Client: The target is a C_GCAxxG_C_C family protein from Bacillota: MEQEKNIGKLASEYAIENFKSGLNCAESVYNALVRAGALDVPPETVAMVLGFGGGVGLSGCICGALAASVVANGAKYGRKDPYAVPAEVRGSEIAEKYYPRYNNLIHDFTEENGSPLCKEICAQYGDFHSKGRKVGCLKMIGRTAELACRYLEISKEEAEKLPYQEKLG

The starting binder is a nanobody: QVQLVESGGGLVQPGGSLRLSCAASGFTFSEYSMIWVRQAPGKGPEWIAYIGLSGFTFRDDSTKGRFTISRDNAKNTLYLQMTSLKPEDTALYYCARENPLSGKIDYRGPGTQVTVSS

The predicted pose of the binder on its target:
């Protein structure tokens, strides 16, 4: 059945095709957002997320698909000039106006996948080089592209009003 | 050399049907997403349907489900099945190849004219 046009579904399909075509998880999500029209940046900026593959160069740290989603939202909604505000409010500005978006993004990702960490997500599937792991990551990559699109659709003003889910400090 | 050549256009009455074809050569067709675009006189180009490598398809809301994109990778051919044609569907229809880095069109065909008139 043919689907009605939906930017999130389009990005999900591009991300899945990307991973099947040999892109890593971070590249897969980021390029998909550009190709779907969800993110208006020079396409070659995909290079900036490459290193997040395998949880930062196969270290098993932050999931590369999640990291790419954070970078994409930063490209659209980030603080363009950190020096434009007085020094005494730089920290409070990001905690009050910027961090809620990312705090909720990682919360939603973690609810879906059980962990933000590549090694913990992949442990569900056993051997990292197995077909089962690759299929599991493929499905996660598709869902994460959709999640990233949902957050890219949240305006700066709406994101400022999001509650913190879990907050360090 | 990348080539895209459309066929199947023509004059048709309102309510009629047409099937457009796009023959692709000079590249590995199965590795690219493909698009049908139309351009009416005095108007800008309008993306009306596209199809990905895995067979997913999307179409523009303006066609209201009347147009169906498909591909046959064995024949290097892209198709657009049009039904319930209306005068506002009158346009030059061309196929295009999507650039997988940017999502923009990098090659297009010369197009085939579709004219819907009584």

How does it sit?

Consultant: The structures and outcomes here are all computed, not measured. Numbering runs sequentially along each chain, without an antibody scheme.

In the binder's CDR2, Tyr50 rests against target Leu10, Phe56 against Glu13, and Phe58 against Lys5, Lys9 and Leu10. Binder Leu53 touches target Glu17 and hydrogen-bonds to it through the backbone. Binder Thr57 and Arg59 meet target Glu2, the arginine forming a salt bridge, while framework Asp61 lies near the similarly charged target Glu4.

In CDR3, Glu98 forms a salt bridge with target Arg35. The Pro100 backbone hydrogen-bonds to target Asn31 and Arg35, and the Leu101 backbone to Asn31. Binder Leu101 and Ser102 lie against target Pro43.

Client: Is the P100Y mutant a gain, a loss or neutral for binding?

Consultant: A predicted loss. Binder Pro100 offers its backbone to target Asn31 and Arg35, whereas the tyrosine mutant cannot be placed reliably. Proline's ring restricts the backbone, so it may hold CDR3 in the shape those hydrogen bonds need.

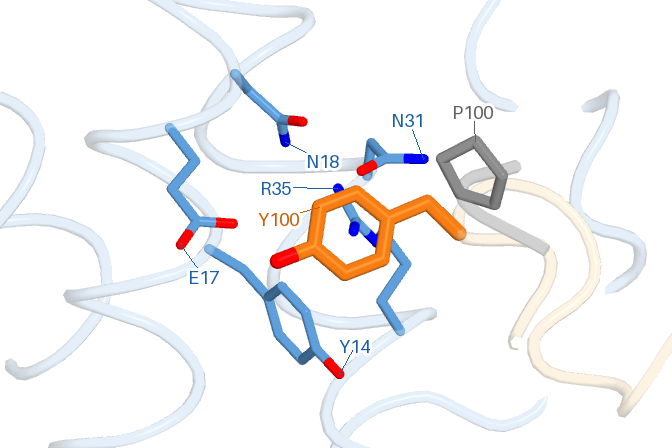
P100Y laid onto the earlier pose, with the old side chain gray, the new one orange, and target residues including Asn31 and Arg35 blue. In every panel, a dashed line is a polar contact in that particular model; the description keeps to bonds found in a majority of the models.

Client: Is S33G expected to bind more tightly than the starting design?

Consultant: Yes, it is predicted to, and it is carried forward. Ser33 in CDR1 only grazes target Tyr14, Glu17 and Arg35, and glycine makes no lasting contact. The contacts don't explain the gain, though removing the side chain might give neighbouring loops room to settle.

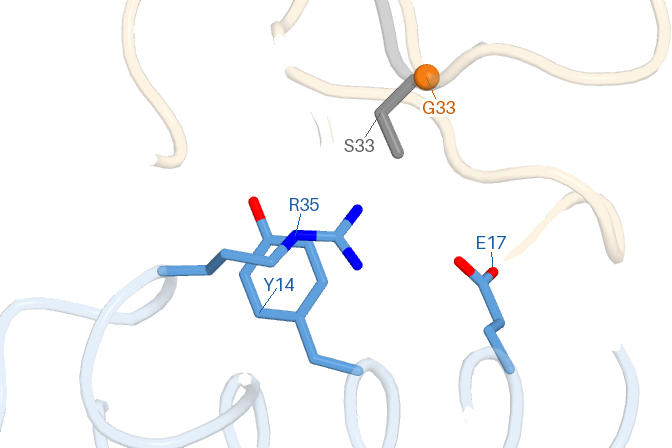
S33G beside target Tyr14, Glu17 and Arg35.

Client: After F56R/G103W, how well does this binder bind?

Consultant: It is predicted to bind far less well than before. Binder Phe56 lies against target Glu13 and Gly103 skims target Arg35, but the mutant has no dependable placement. Arginine might seem suited to a nearby glutamate, yet it removes an aromatic surface, while tryptophan adds considerable bulk. Either mutation could be responsible.

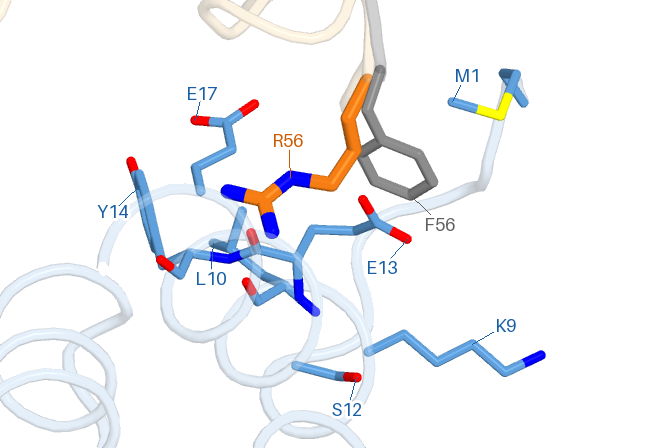
F56R laid onto the earlier pose, near target Leu10, Glu13, Tyr14 and Glu17.

Client: In which direction does Y50R shift affinity?

Consultant: Upward; predicted affinity rises, and Y50R joins S33G. In the S33G design, binder Tyr50 leans on target Tyr14. Arginine instead hydrogen-bonds to Tyr14 and lies against target Leu10, suggesting that its long stem and polar tip suit this mixed surface. Elsewhere, binder Phe58 loses contact with target Lys9, and binder Asp61 is no longer near target Glu4, which may ease repulsion.

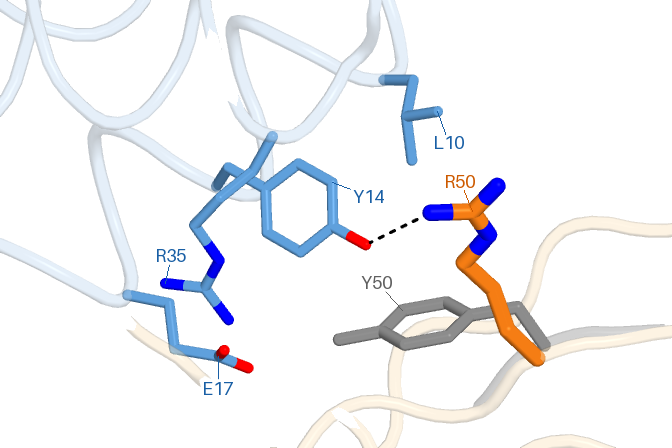
Y50R with target Leu10, Tyr14, Glu17 and Arg35.

Client: True or false: S102L is predicted to strengthen binding.

Consultant: False; modelled binding gets much weaker. Binder Ser102 touches target Pro43, and although leucine looks a natural partner for proline's nonpolar ring, no trustworthy arrangement emerges. This CDR3 position may not tolerate a bulky, greasy side chain.

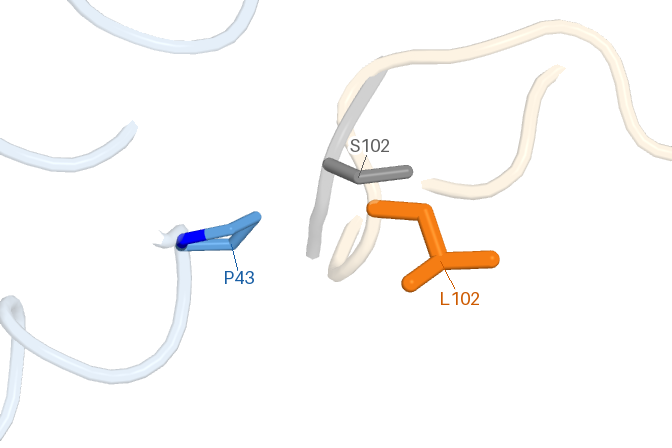
S102L beside target Pro43.

Client: Would you expect R50I/G103W to destabilise the complex?

Consultant: Yes, it is expected to be strongly destabilised, and its geometry becomes uncertain. Isoleucine cannot reproduce the hydrogen bond from binder Arg50 to target Tyr14, and tryptophan may crowd the spot where binder Gly103 approaches target Arg35. Both double mutants containing G103W fare badly, which casts suspicion on it without isolating it.

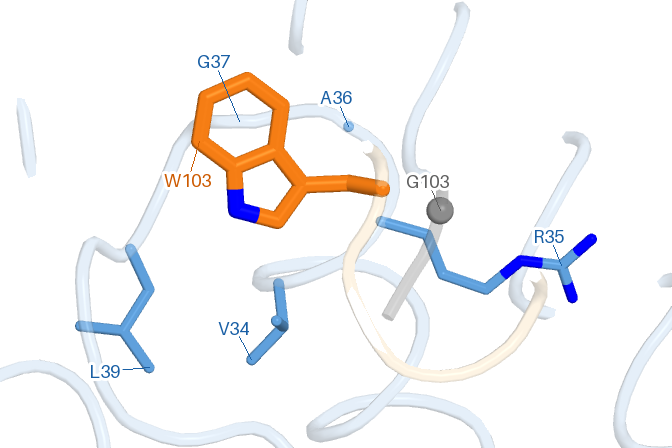
G103W with target Val34, Arg35, Ala36, Gly37 and Leu39.

Client: How would you label E98D: gain, loss or neutral?

Consultant: A large predicted loss. Binder Glu98 touches and hydrogen-bonds to target Tyr14 while forming a salt bridge with target Arg35. Aspartate keeps no steady contact, the binder shifts, and its Ser102 leaves target Pro43. The charge is the same but the side chain is one carbon shorter, so reach seems to matter.

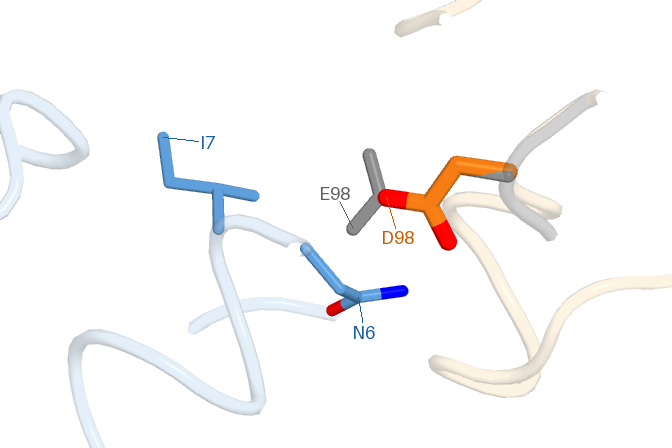
E98D with the old binder laid onto the new pose, near target Asn6 and Ile7.

Client: Is P100I predicted to bind more tightly than the best design so far?

Consultant: No; computed binding is weaker. Binder Ile100 retains the backbone hydrogen bond to target Arg35 but loses the one to Asn31, and binder Ser102 parts from target Pro43. New contacts from binder Ser54 to target Glu17 and binder Phe58 to target Lys9 apparently don't compensate. This again suggests that proline shapes the loop.

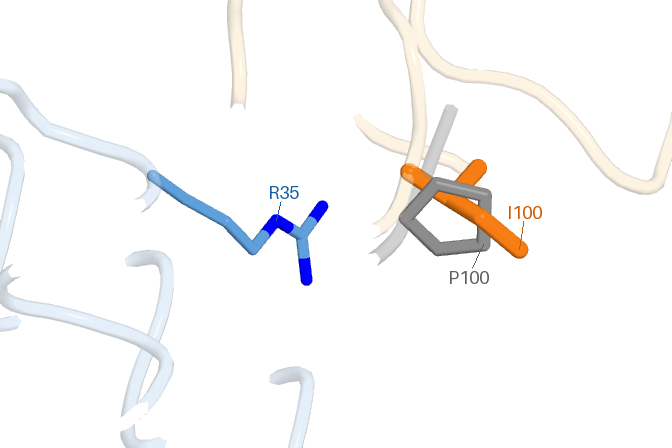
P100I beside target Arg35.

Client: How well does the binder do after L53H/S102D?

Consultant: It is predicted to bind better than before, and both mutations are kept alongside S33G/Y50R. In CDR2, His53 preserves leucine's packing and backbone hydrogen bond with target Glu17, and its polar ring adds a hydrogen bond to target Ser21. In CDR3, Asp102 touches target Pro43 just as serine does.

Binder Ser54 and Phe58 gain contacts with target Glu17 and Lys9 respectively, while hydrogen bonds from binder Glu98 to target Tyr14 and from the binder's Leu101 backbone to target Asn31 disappear. The Ser21 bond is a plausible contributor, but neither mutation can be credited alone.

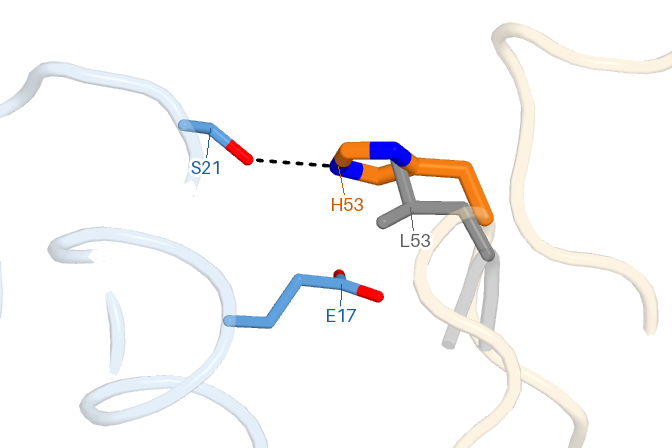
L53H with target Glu17 and Ser21.

Client: Which way does F58Y move affinity?

Consultant: Neither way; predicted affinity is about unchanged, so Phe58 stays. This binder ring lies across target Gln3, Asn6, Lys9 and Leu10. Tyrosine keeps the Leu10 contact and hydrogen-bonds to the Asn6 backbone, perhaps trading broader packing for a polar contact of similar worth.

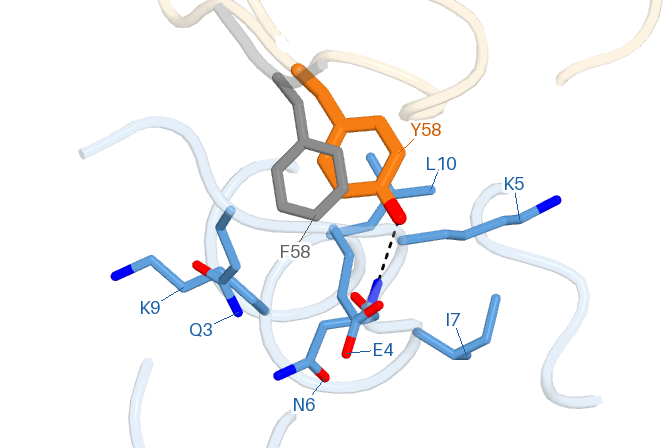
F58Y among target residues including Gln3, Asn6, Lys9 and Leu10.

Client: True or false: F56M is expected to improve binding.

Consultant: False; binding is predicted to weaken greatly. In the best design so far, binder Phe56 spans Leu10, Glu13, Tyr14 and Glu17 on a target helix. Methionine reaches only the glutamates, suggesting that a flexible chain cannot cover the surface a flat ring does. Binder Phe58 also swaps target Asn6 and Lys9 for Glu13, although binder Leu101 regains its backbone bond to target Asn31.

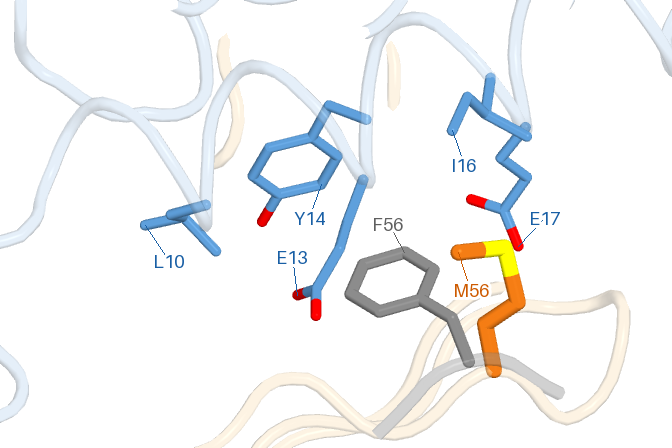
F56M with target Leu10, Glu13, Tyr14, Ile16 and Glu17.

Client: Would you expect F56I to make the complex less stable?

Consultant: Yes, the modelled complex is much less stable. Isoleucine also loses target Leu10 and Tyr14, with the same changes at binder Phe58 and Leu101. Even a restored hydrogen bond from binder Glu98 to target Tyr14 doesn't rescue it. Hydrophobicity alone seems insufficient at position 56, where the ring's size and shape probably count.

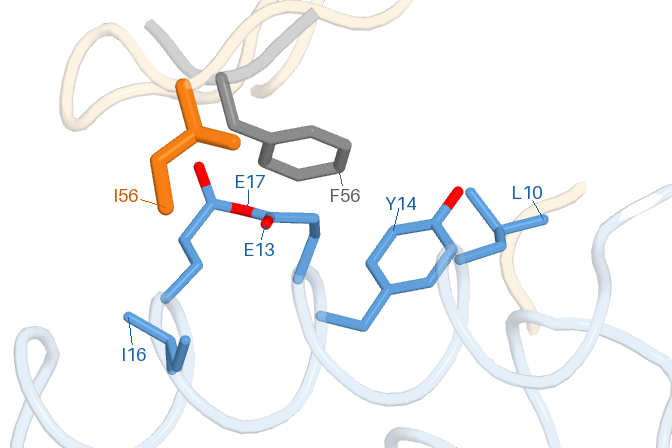
F56I with target Leu10, Glu13, Tyr14, Ile16 and Glu17.

Client: Gain, loss or neutral for G52Y?

Consultant: A heavy loss is predicted. Gly52 in CDR2 just brushes target Glu17, and the tyrosine mutant finds no convincing fit. A large ring may lack room here, or the loop may depend on glycine's backbone freedom.

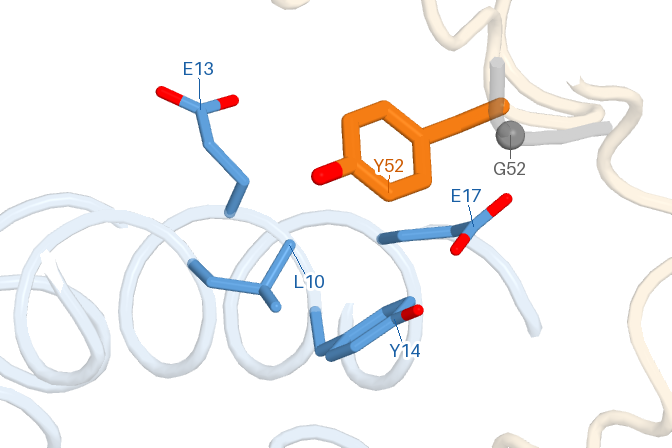
G52Y near target Leu10, Glu13, Tyr14 and Glu17.

Client: Is G103L predicted to bind more tightly than the best design so far?

Consultant: No; binding is expected to be far weaker. Binder Gly103 hardly meets target Arg35, yet with leucine the binder's position becomes unreliable. This single mutation supports the idea that position 103 has little tolerance for bulk, consistent with both G103W mutants.

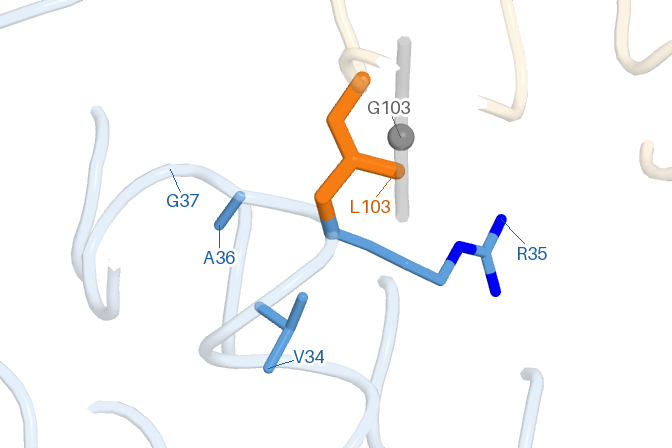
G103L beside target Val34, Arg35, Ala36 and Gly37.

Client: After F58L/P100D, how well does it bind?

Consultant: It is expected to bind much less well than before. The mutations replace the binder ring covering target Gln3, Asn6, Lys9 and Leu10, and the proline whose backbone bonds to target Asn31 and Arg35. No new contacts can be assigned with confidence. Reduced packing and a looser CDR3 may both contribute, but their effects can't be separated.

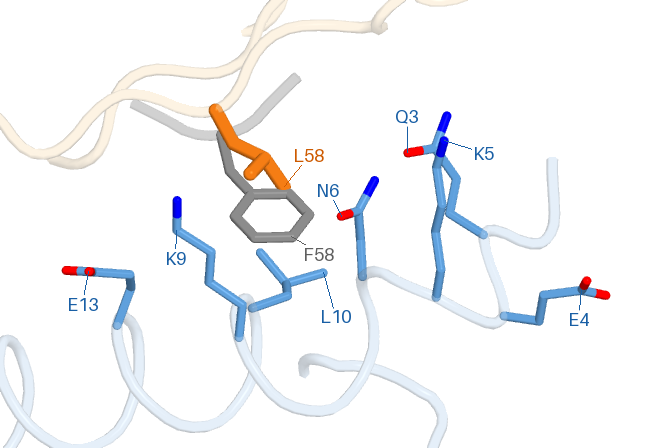
F58L among target residues including Gln3, Asn6, Lys9 and Leu10.

Client: Which design is best overall?

Consultant: S33G/Y50R/L53H/S102D, which has a confidently modelled interface and is predicted to bind far better than the start: QVQLVESGGGLVQPGGSLRLSCAASGFTFSEYGMIWVRQAPGKGPEWIARIGHSGFTFRDDSTKGRFTISRDNAKNTLYLQMTSLKPEDTALYYCARENPLDGKIDYRGPGTQVTVSS

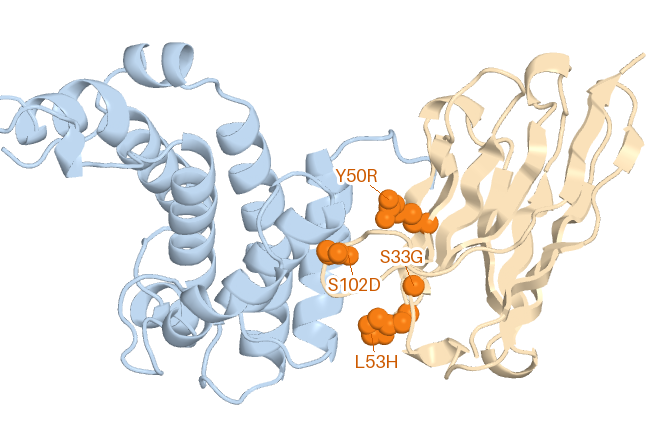
The whole final complex, with the target pale blue, the binder pale orange, and side chains that differ from the start as orange spheres.

Client: What does this target want from a binder?

Consultant: The predictions favor aromatic CDR2 side chains along the target helix running through Lys9 to Glu17: phenylalanine at binder position 56, and phenylalanine or tyrosine at 58. Hydrogen bonds surround them, from binder Arg50 to target Tyr14, binder Ser54 to target Glu17, and binder His53 to target Glu17 and Ser21.

In CDR3, they favor Glu98, long enough to reach target Arg35, and Pro100, whose backbone meets target Asn31 and Arg35. A small polar residue at binder position 102 suits the spot beside target Pro43, though the predicted gain from Asp102 and His53 belongs to the pair.

They also favor glycine at binder positions 33, 52 and 103. They weigh against bulk at 52 or 103, leucine at 102, shortening Glu98, and replacing Phe56 or Pro100. A position that makes little contact does not necessarily have room for more.